Tuning an antibody against a Paraburkholderia OmpR/PhoB-type domain

The target was an OmpR/PhoB-type domain-containing protein from Paraburkholderia acidicola.

Target sequence: MRLVHDEAGSGSQHEQHVVSTRRAFGEIEFDPTNRSVLRNGVAVRLTRRQFNLAFLLFLHLGGPVSRTMIRDVVWPETFNTQSRTVDTHVCLVRAKLDLYPDSGFRLMSLYGYGYRLERVDEDHA

Starting antibody Fv, numbered sequentially along each chain: VH: EVQLVESGGGLVQPGGSLRLSCAASGFTISEHEIHWVRQAPGKGLEWVGLIEPSESRTIYDPKFQDRATISADNSKNTAYLQMNSLRAEDTAVYYCARGFSRTIVYWGQGTLVTVSS VL: DIQMTQSPSSLSASVGDRVTITCRASRDIRFYLNWYQQKPGKAPKVLIYYPFFSLEGVPSRFSGSGSGTDYTLTISSLQPEDFATYYCLQSLSKPPTFGQGTKVEIK

Every structure and binding effect described here was predicted by computation, and none was measured.

The first variant put asparagine in place of light-chain Tyr32, a CDR-L1 residue that lay against target Met69. It was a better predicted binder than the starting design and became the best design so far. Asn32 made no lasting contact with the target. The tyrosine's contact was evidently dispensable, though the contacts do not explain the gain.

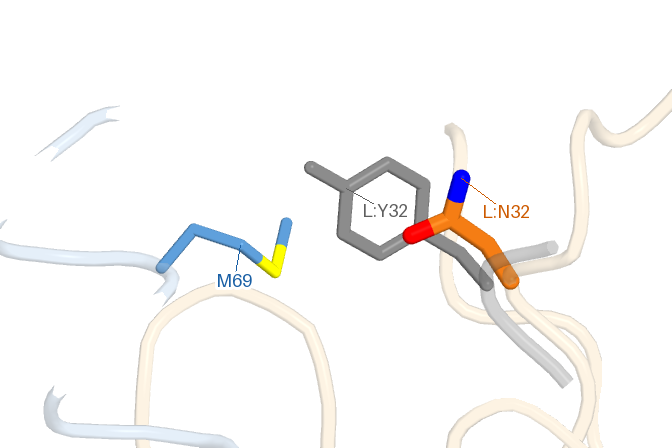
Light-chain Tyr32 (gray, the old side chain) and its replacement asparagine (orange, the new one) beside target Met69 (blue). These views use one predicted model apiece and draw its polar contacts as dashes; the discussion ignores those that don't recur across predictions.

Next came threonine in place of heavy-chain Ser101 and histidine in place of light-chain Leu55. The serine, in CDR-H3, hydrogen-bonded to target Asp72, and the leucine, in CDR-L2, rested on target Pro76. Predicted binding was weaker. Thr101 kept the bond to Asp72 and added another through its backbone, but His55 left the proline, and heavy-chain Arg98 lost a hydrogen bond to that proline's backbone. Removing a nonpolar partner from Pro76 may have been the cost, although neither mutation was tested alone.

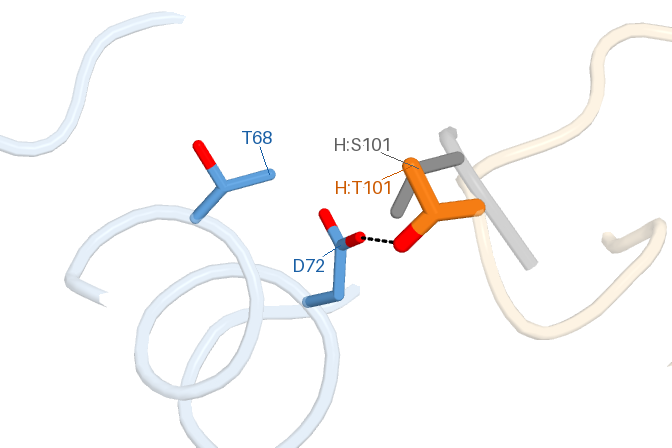
Threonine in place of heavy-chain Ser101, with target Thr68 and Asp72.

Phenylalanine was then tried in place of heavy-chain Gly26, which only grazed target Phe79 from CDR-H1. Predicted binding was essentially unchanged. The new ring found no stable partner on the target, so the extra bulk probably had nothing to contribute.

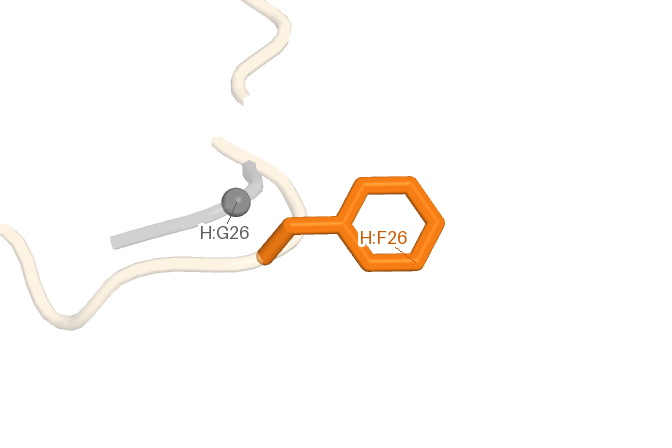
Phenylalanine in place of heavy-chain Gly26, with no target residue near enough to show.

Another variant had methionine in place of light-chain Phe52, whose ring reached from CDR-L2 to target Arg23, Phe55 and Leu59. This mutation was computed to be strongly unfavorable. Methionine still met Phe55 and Leu59 but missed Arg23, and the antibody settled differently on the target. Hydrophobicity alone seems insufficient here: a flat aromatic ring can lie along an arginine while also covering nonpolar neighbors, which a flexible chain does less well.

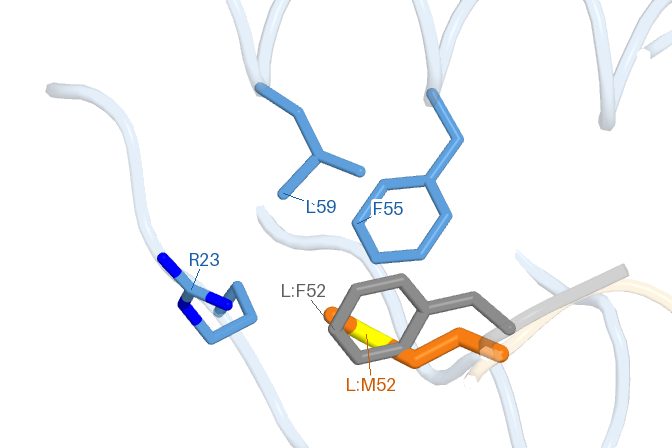
Methionine in place of light-chain Phe52 near target Arg23, Phe55 and Leu59, with the old binder overlaid on the new pose.

Arginine in place of heavy-chain Gly26, on the fringe of target Phe79, was paired with threonine in place of light-chain Tyr50. That CDR-L2 tyrosine lay against target Leu56, His60 and Met69 and hydrogen-bonded to His60. The result was a much poorer predicted binder. Arg26 held no contact, Thr50 reached only target Val73, and the binding position moved. Since position 26 had already tolerated a large residue, the likelier cause was threonine being too short to do the tyrosine's job.

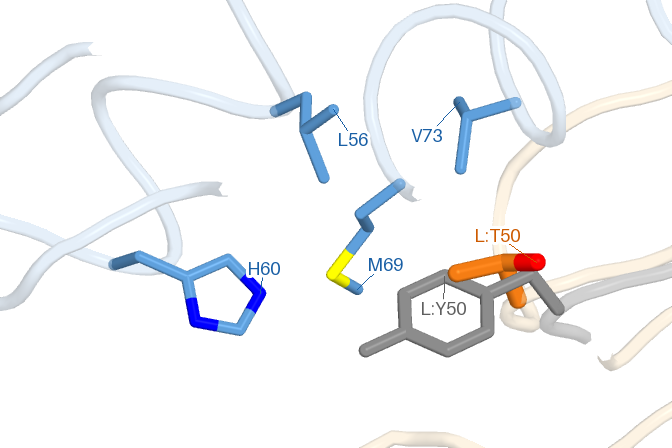
Threonine in place of light-chain Tyr50, with target Leu56, His60, Met69 and Val73.

Two heavy-chain mutations followed, glycine in place of His32 and leucine in place of Phe100. The histidine, in CDR-H1, touched target Phe79, while the phenylalanine, in CDR-H3, sat against target Asp72 and Pro76. Predicted binding was stronger, and both mutations were carried into the new best design so far. Leu100 kept the same partners, Gly32 had none, and heavy-chain Arg98 lost its bond to the Pro76 backbone. Smaller residues may have eased crowding near this target loop, but the contacts offer no clear explanation.

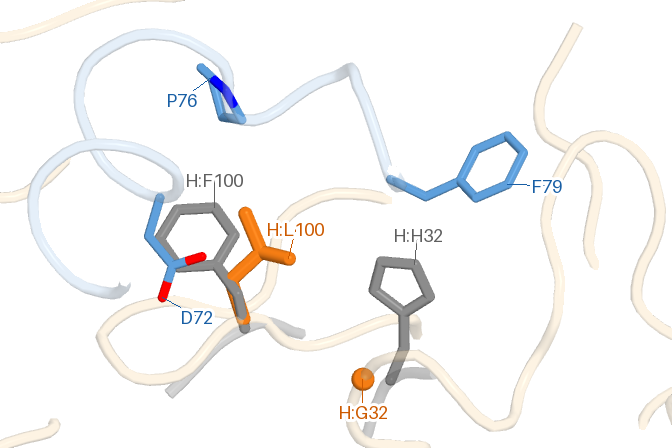
Leucine in place of heavy-chain Phe100 and glycine in place of heavy-chain His32, with target Asp72, Pro76 and Phe79.

The next variant carried leucine in place of heavy-chain Glu31, a CDR-H1 neighbor of target Phe79, and histidine in place of light-chain Tyr50, which still touched target Leu56 and Met69 and bonded to His60. The pair was computed to be unfavorable. Leu31 only brushed target Phe79 and Asn80. His50 preserved the hydrogen bond and the Met69 contact but fell short of Leu56, suggesting that a smaller polar ring replaces only part of what tyrosine offers.

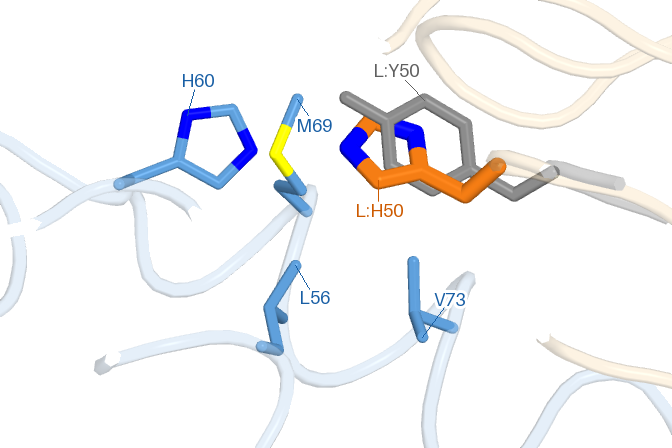
Histidine in place of light-chain Tyr50, with target Leu56, His60, Met69 and Val73.

In the light chain, leucine in place of Phe31 was combined with tyrosine in place of Phe52. Phe31, in CDR-L1, touched target Leu59, and Phe52 spanned target Arg23, Phe55 and Leu59. Predicted binding stayed about the same. Leu31 still reached Leu59. Tyr52 kept Phe55 and Leu59, added target Pro32 and hydrogen-bonded to Arg23, while the antibody moved and light-chain Gly66 lost its backbone bond to that arginine. One hydrogen bond may simply have replaced another. Set beside the methionine result, this points to an aromatic ring as the important feature at position 52.

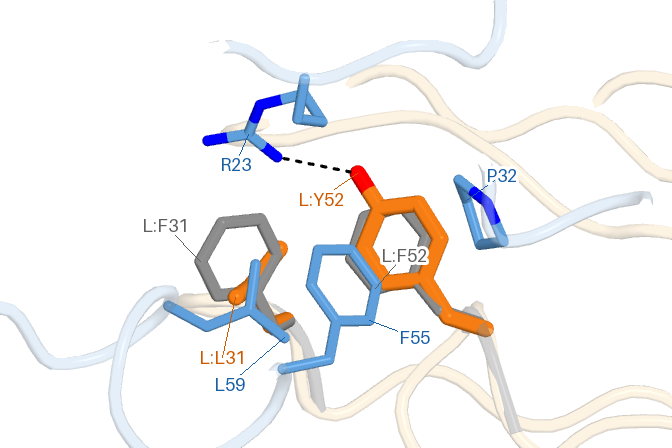
Tyrosine in place of light-chain Phe52 and leucine in place of light-chain Phe31 near target Arg23, Pro32, Phe55 and Leu59, with the old binder overlaid on the new pose.

Leucine in place of light-chain Phe31, beside target Leu59, appeared again with aspartate in place of heavy-chain Glu31, beside target Phe79. This variant was neither a better nor a poorer predicted binder. Leucine again maintained the Leu59 contact, while the shorter aspartate left Phe79 and just skimmed target Asn80. Glu31's contact therefore looked minor, which makes His50 the likelier cause of the earlier decline.

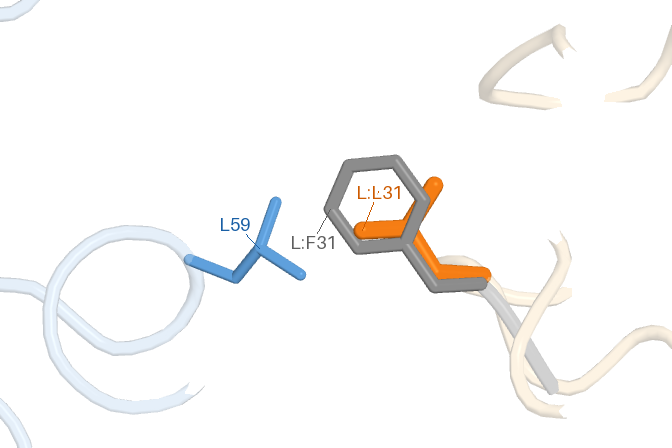
Leucine in place of light-chain Phe31 near target Leu59, with the old binder overlaid on the new pose.

Phenylalanine in place of heavy-chain Thr28 was then joined by glutamate in place of light-chain Tyr50. The CDR-H1 threonine had only a glancing contact with target Phe79, and the tyrosine engaged target Leu56, Met69 and His60. Predicted binding was far weaker. The complex could not be modelled reliably, so no new contacts can be described. A negative charge among mostly nonpolar target residues is a plausible cause, though Phe28 cannot be cleared.

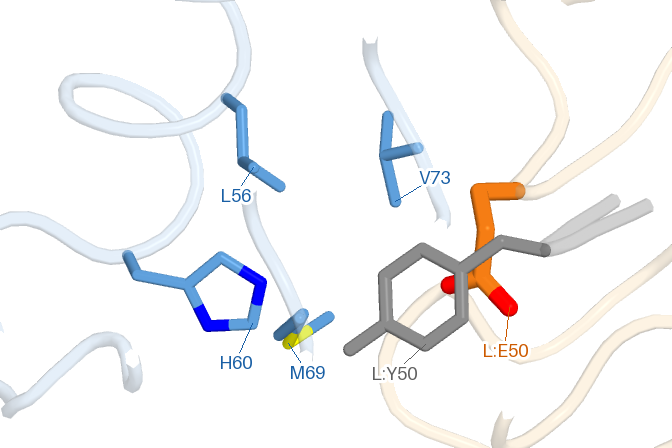
Glutamate in place of light-chain Tyr50, with target Leu56, His60, Met69 and Val73.

A further light-chain variant had phenylalanine in place of Tyr50, the hydrogen-bond partner of target His60, and alanine in place of Phe53. The Phe53 ring, also in CDR-L2, nestled among the target's helical residues Asn52, Phe55, Leu56, Leu59 and Val73. Together the mutations were computed to be highly unfavorable. Phe50 still lay against Leu56 and Met69 and also met His60 and Val73, but had no hydroxyl to bond with. Ala53 retained only faint contact with Asn52 and Val73, and the antibody repositioned. Emptying that hydrophobic site probably mattered greatly, but its cost cannot be separated from that of the lost hydrogen bond.

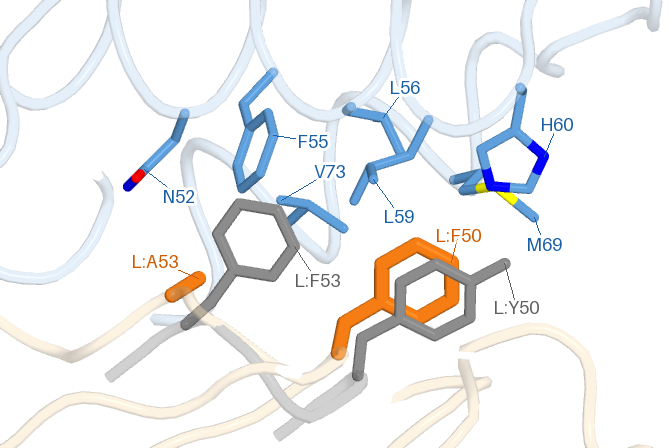
Phenylalanine in place of light-chain Tyr50 and alanine in place of light-chain Phe53, with target Asn52, Phe55, Leu56, Leu59, His60, Met69 and Val73.

On the heavy chain, asparagine went in place of Phe27, which touched target Phe79 from CDR-H1, and histidine in place of Leu100, which touched target Asp72 and Pro76. The variant was a better predicted binder and took over as the best design so far. Asn27 largely withdrew from Phe79. His100 kept the leucine's partners, added Phe79, and hydrogen-bonded to the backbone of target Pro76 and Thr78. As the antibody adjusted, heavy-chain Arg102 formed a salt bridge with Asp72, although light-chain Phe31 left Leu59 and light-chain Tyr50 left Met69. Histidine may suit this loop because it can both lie against side chains and bond to exposed backbone, but Asn27 could share the credit.

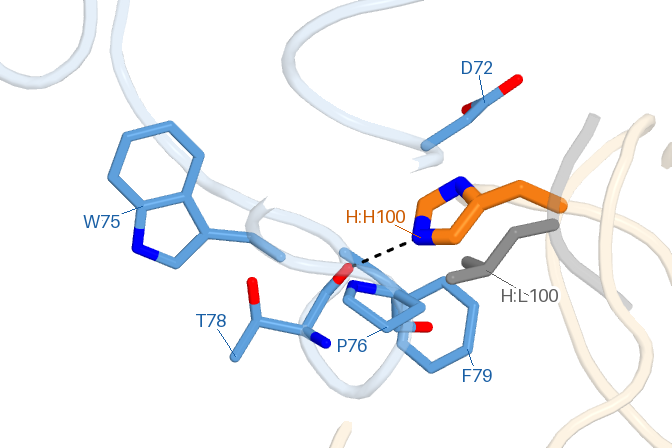
Histidine in place of heavy-chain Leu100 near target Asp72, Trp75, Pro76, Thr78 and Phe79, with the old binder overlaid on the new pose.

Leucine in place of light-chain Tyr49 was tried with tyrosine in place of light-chain Phe53. Tyr49, a framework residue, lay over target Val73 and Pro76 and hydrogen-bonded to the Val73 backbone, while Phe53 filled the site around target Phe55, Leu56 and Leu59. Predicted binding became much weaker. In the altered complex, Leu49 touched only Val73, and Tyr53 only Asn52 and Val73. Leucine cannot make the tyrosine's hydrogen bond, and a hydroxyl at position 53 may fit badly in such a nonpolar site. Either could explain the loss.

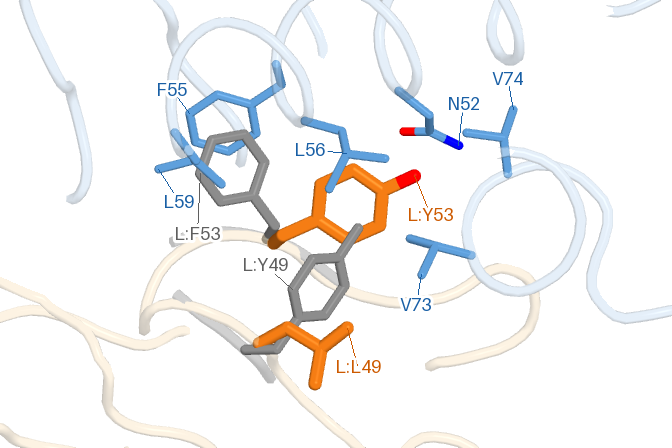
Tyrosine in place of light-chain Phe53 and leucine in place of light-chain Tyr49 near target Asn52, Phe55, Leu56, Leu59, Val73 and Val74, with the old binder overlaid on the new pose.

Another pairing put asparagine in place of heavy-chain Arg102 and aspartate in place of light-chain Glu56. The CDR-H3 arginine touched target Met69 and formed the salt bridge with Asp72, and the CDR-L2 glutamate lay against target Arg48. The combination was computed to be roughly neutral. Asn102 made only slight contacts, but Asp56 formed a salt bridge with Arg48. With the antibody reseated, heavy-chain His100 took over hydrogen bonding to Asp72 from heavy-chain Ser101. These gains and losses may have cancelled.

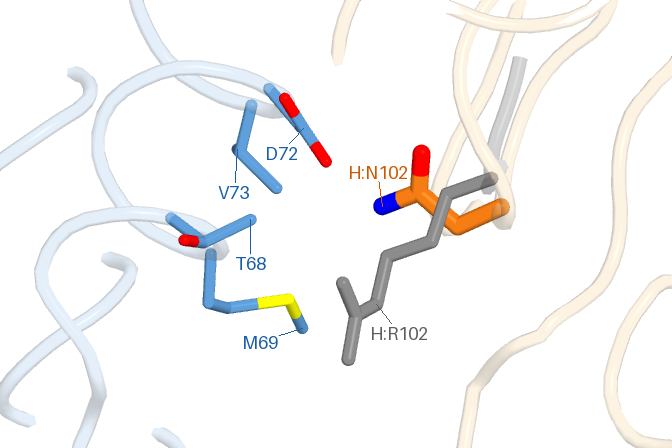
Asparagine in place of heavy-chain Arg102, with target Thr68, Met69, Asp72 and Val73.

Threonine in place of light-chain Tyr49 was combined with arginine in place of light-chain Tyr50. Tyr49 touched target Val73 and Pro76 and bonded to the Val73 backbone, while Tyr50 touched target Leu56 and Val73 and bonded to His60. This was a far poorer predicted binder, and its placement on the target was too uncertain to interpret. A short side chain and a charged one probably could not stand in for two rings on this largely nonpolar surface.

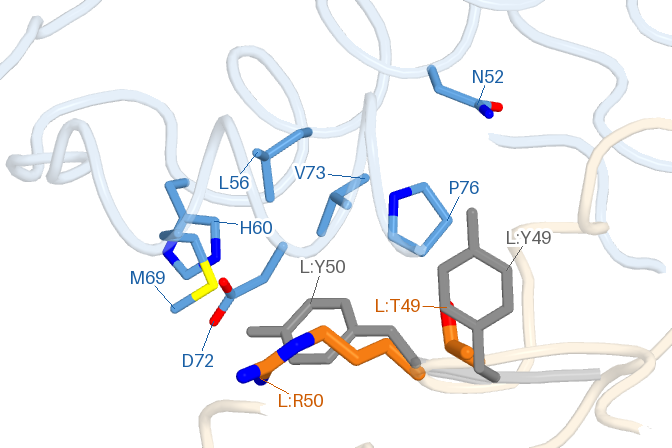
Arginine in place of light-chain Tyr50 and threonine in place of light-chain Tyr49, with target Asn52, Leu56, His60, Met69, Asp72, Val73 and Pro76.

The best design overall carried light-chain Asn32 and heavy-chain Asn27, Gly32 and His100. It was a far better predicted binder than the starting antibody, and its interface was modelled with confidence.

Final sequence: VH: EVQLVESGGGLVQPGGSLRLSCAASGNTISEGEIHWVRQAPGKGLEWVGLIEPSESRTIYDPKFQDRATISADNSKNTAYLQMNSLRAEDTAVYYCARGHSRTIVYWGQGTLVTVSS VL: DIQMTQSPSSLSASVGDRVTITCRASRDIRFNLNWYQQKPGKAPKVLIYYPFFSLEGVPSRFSGSGSGTDYTLTISSLQPEDFATYYCLQSLSKPPTFGQGTKVEIK

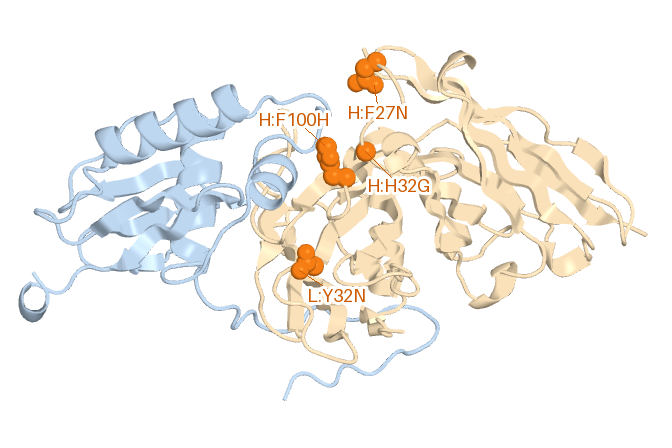
The final complex, with the target in pale blue, the antibody in pale orange and side chains that differ from the start as orange spheres.

Against this target, the predictions favor an intact aromatic cluster on the light chain: Tyr49 bonding to the target's Val73 backbone, Tyr50 reaching target Leu56 and His60, phenylalanine or tyrosine at 52 beside target Arg23, and Phe53 among target Phe55, Leu56 and Leu59. They disfavor small, flexible or charged replacements there, although only position 52 was changed alone.

Along the target's stretch from Asp72 to Phe79, they favor heavy-chain His100 bonding to the backbone, a hydrogen-bond donor for Asp72 and, more tentatively, nonpolar light-chain Leu55 on Pro76. Either glutamate or aspartate at light-chain 56 appears to suit target Arg48. At the edges, improved designs had smaller residues at light-chain 32 and heavy-chain 27 and 32, while added bulk at heavy-chain 26 brought no predicted benefit.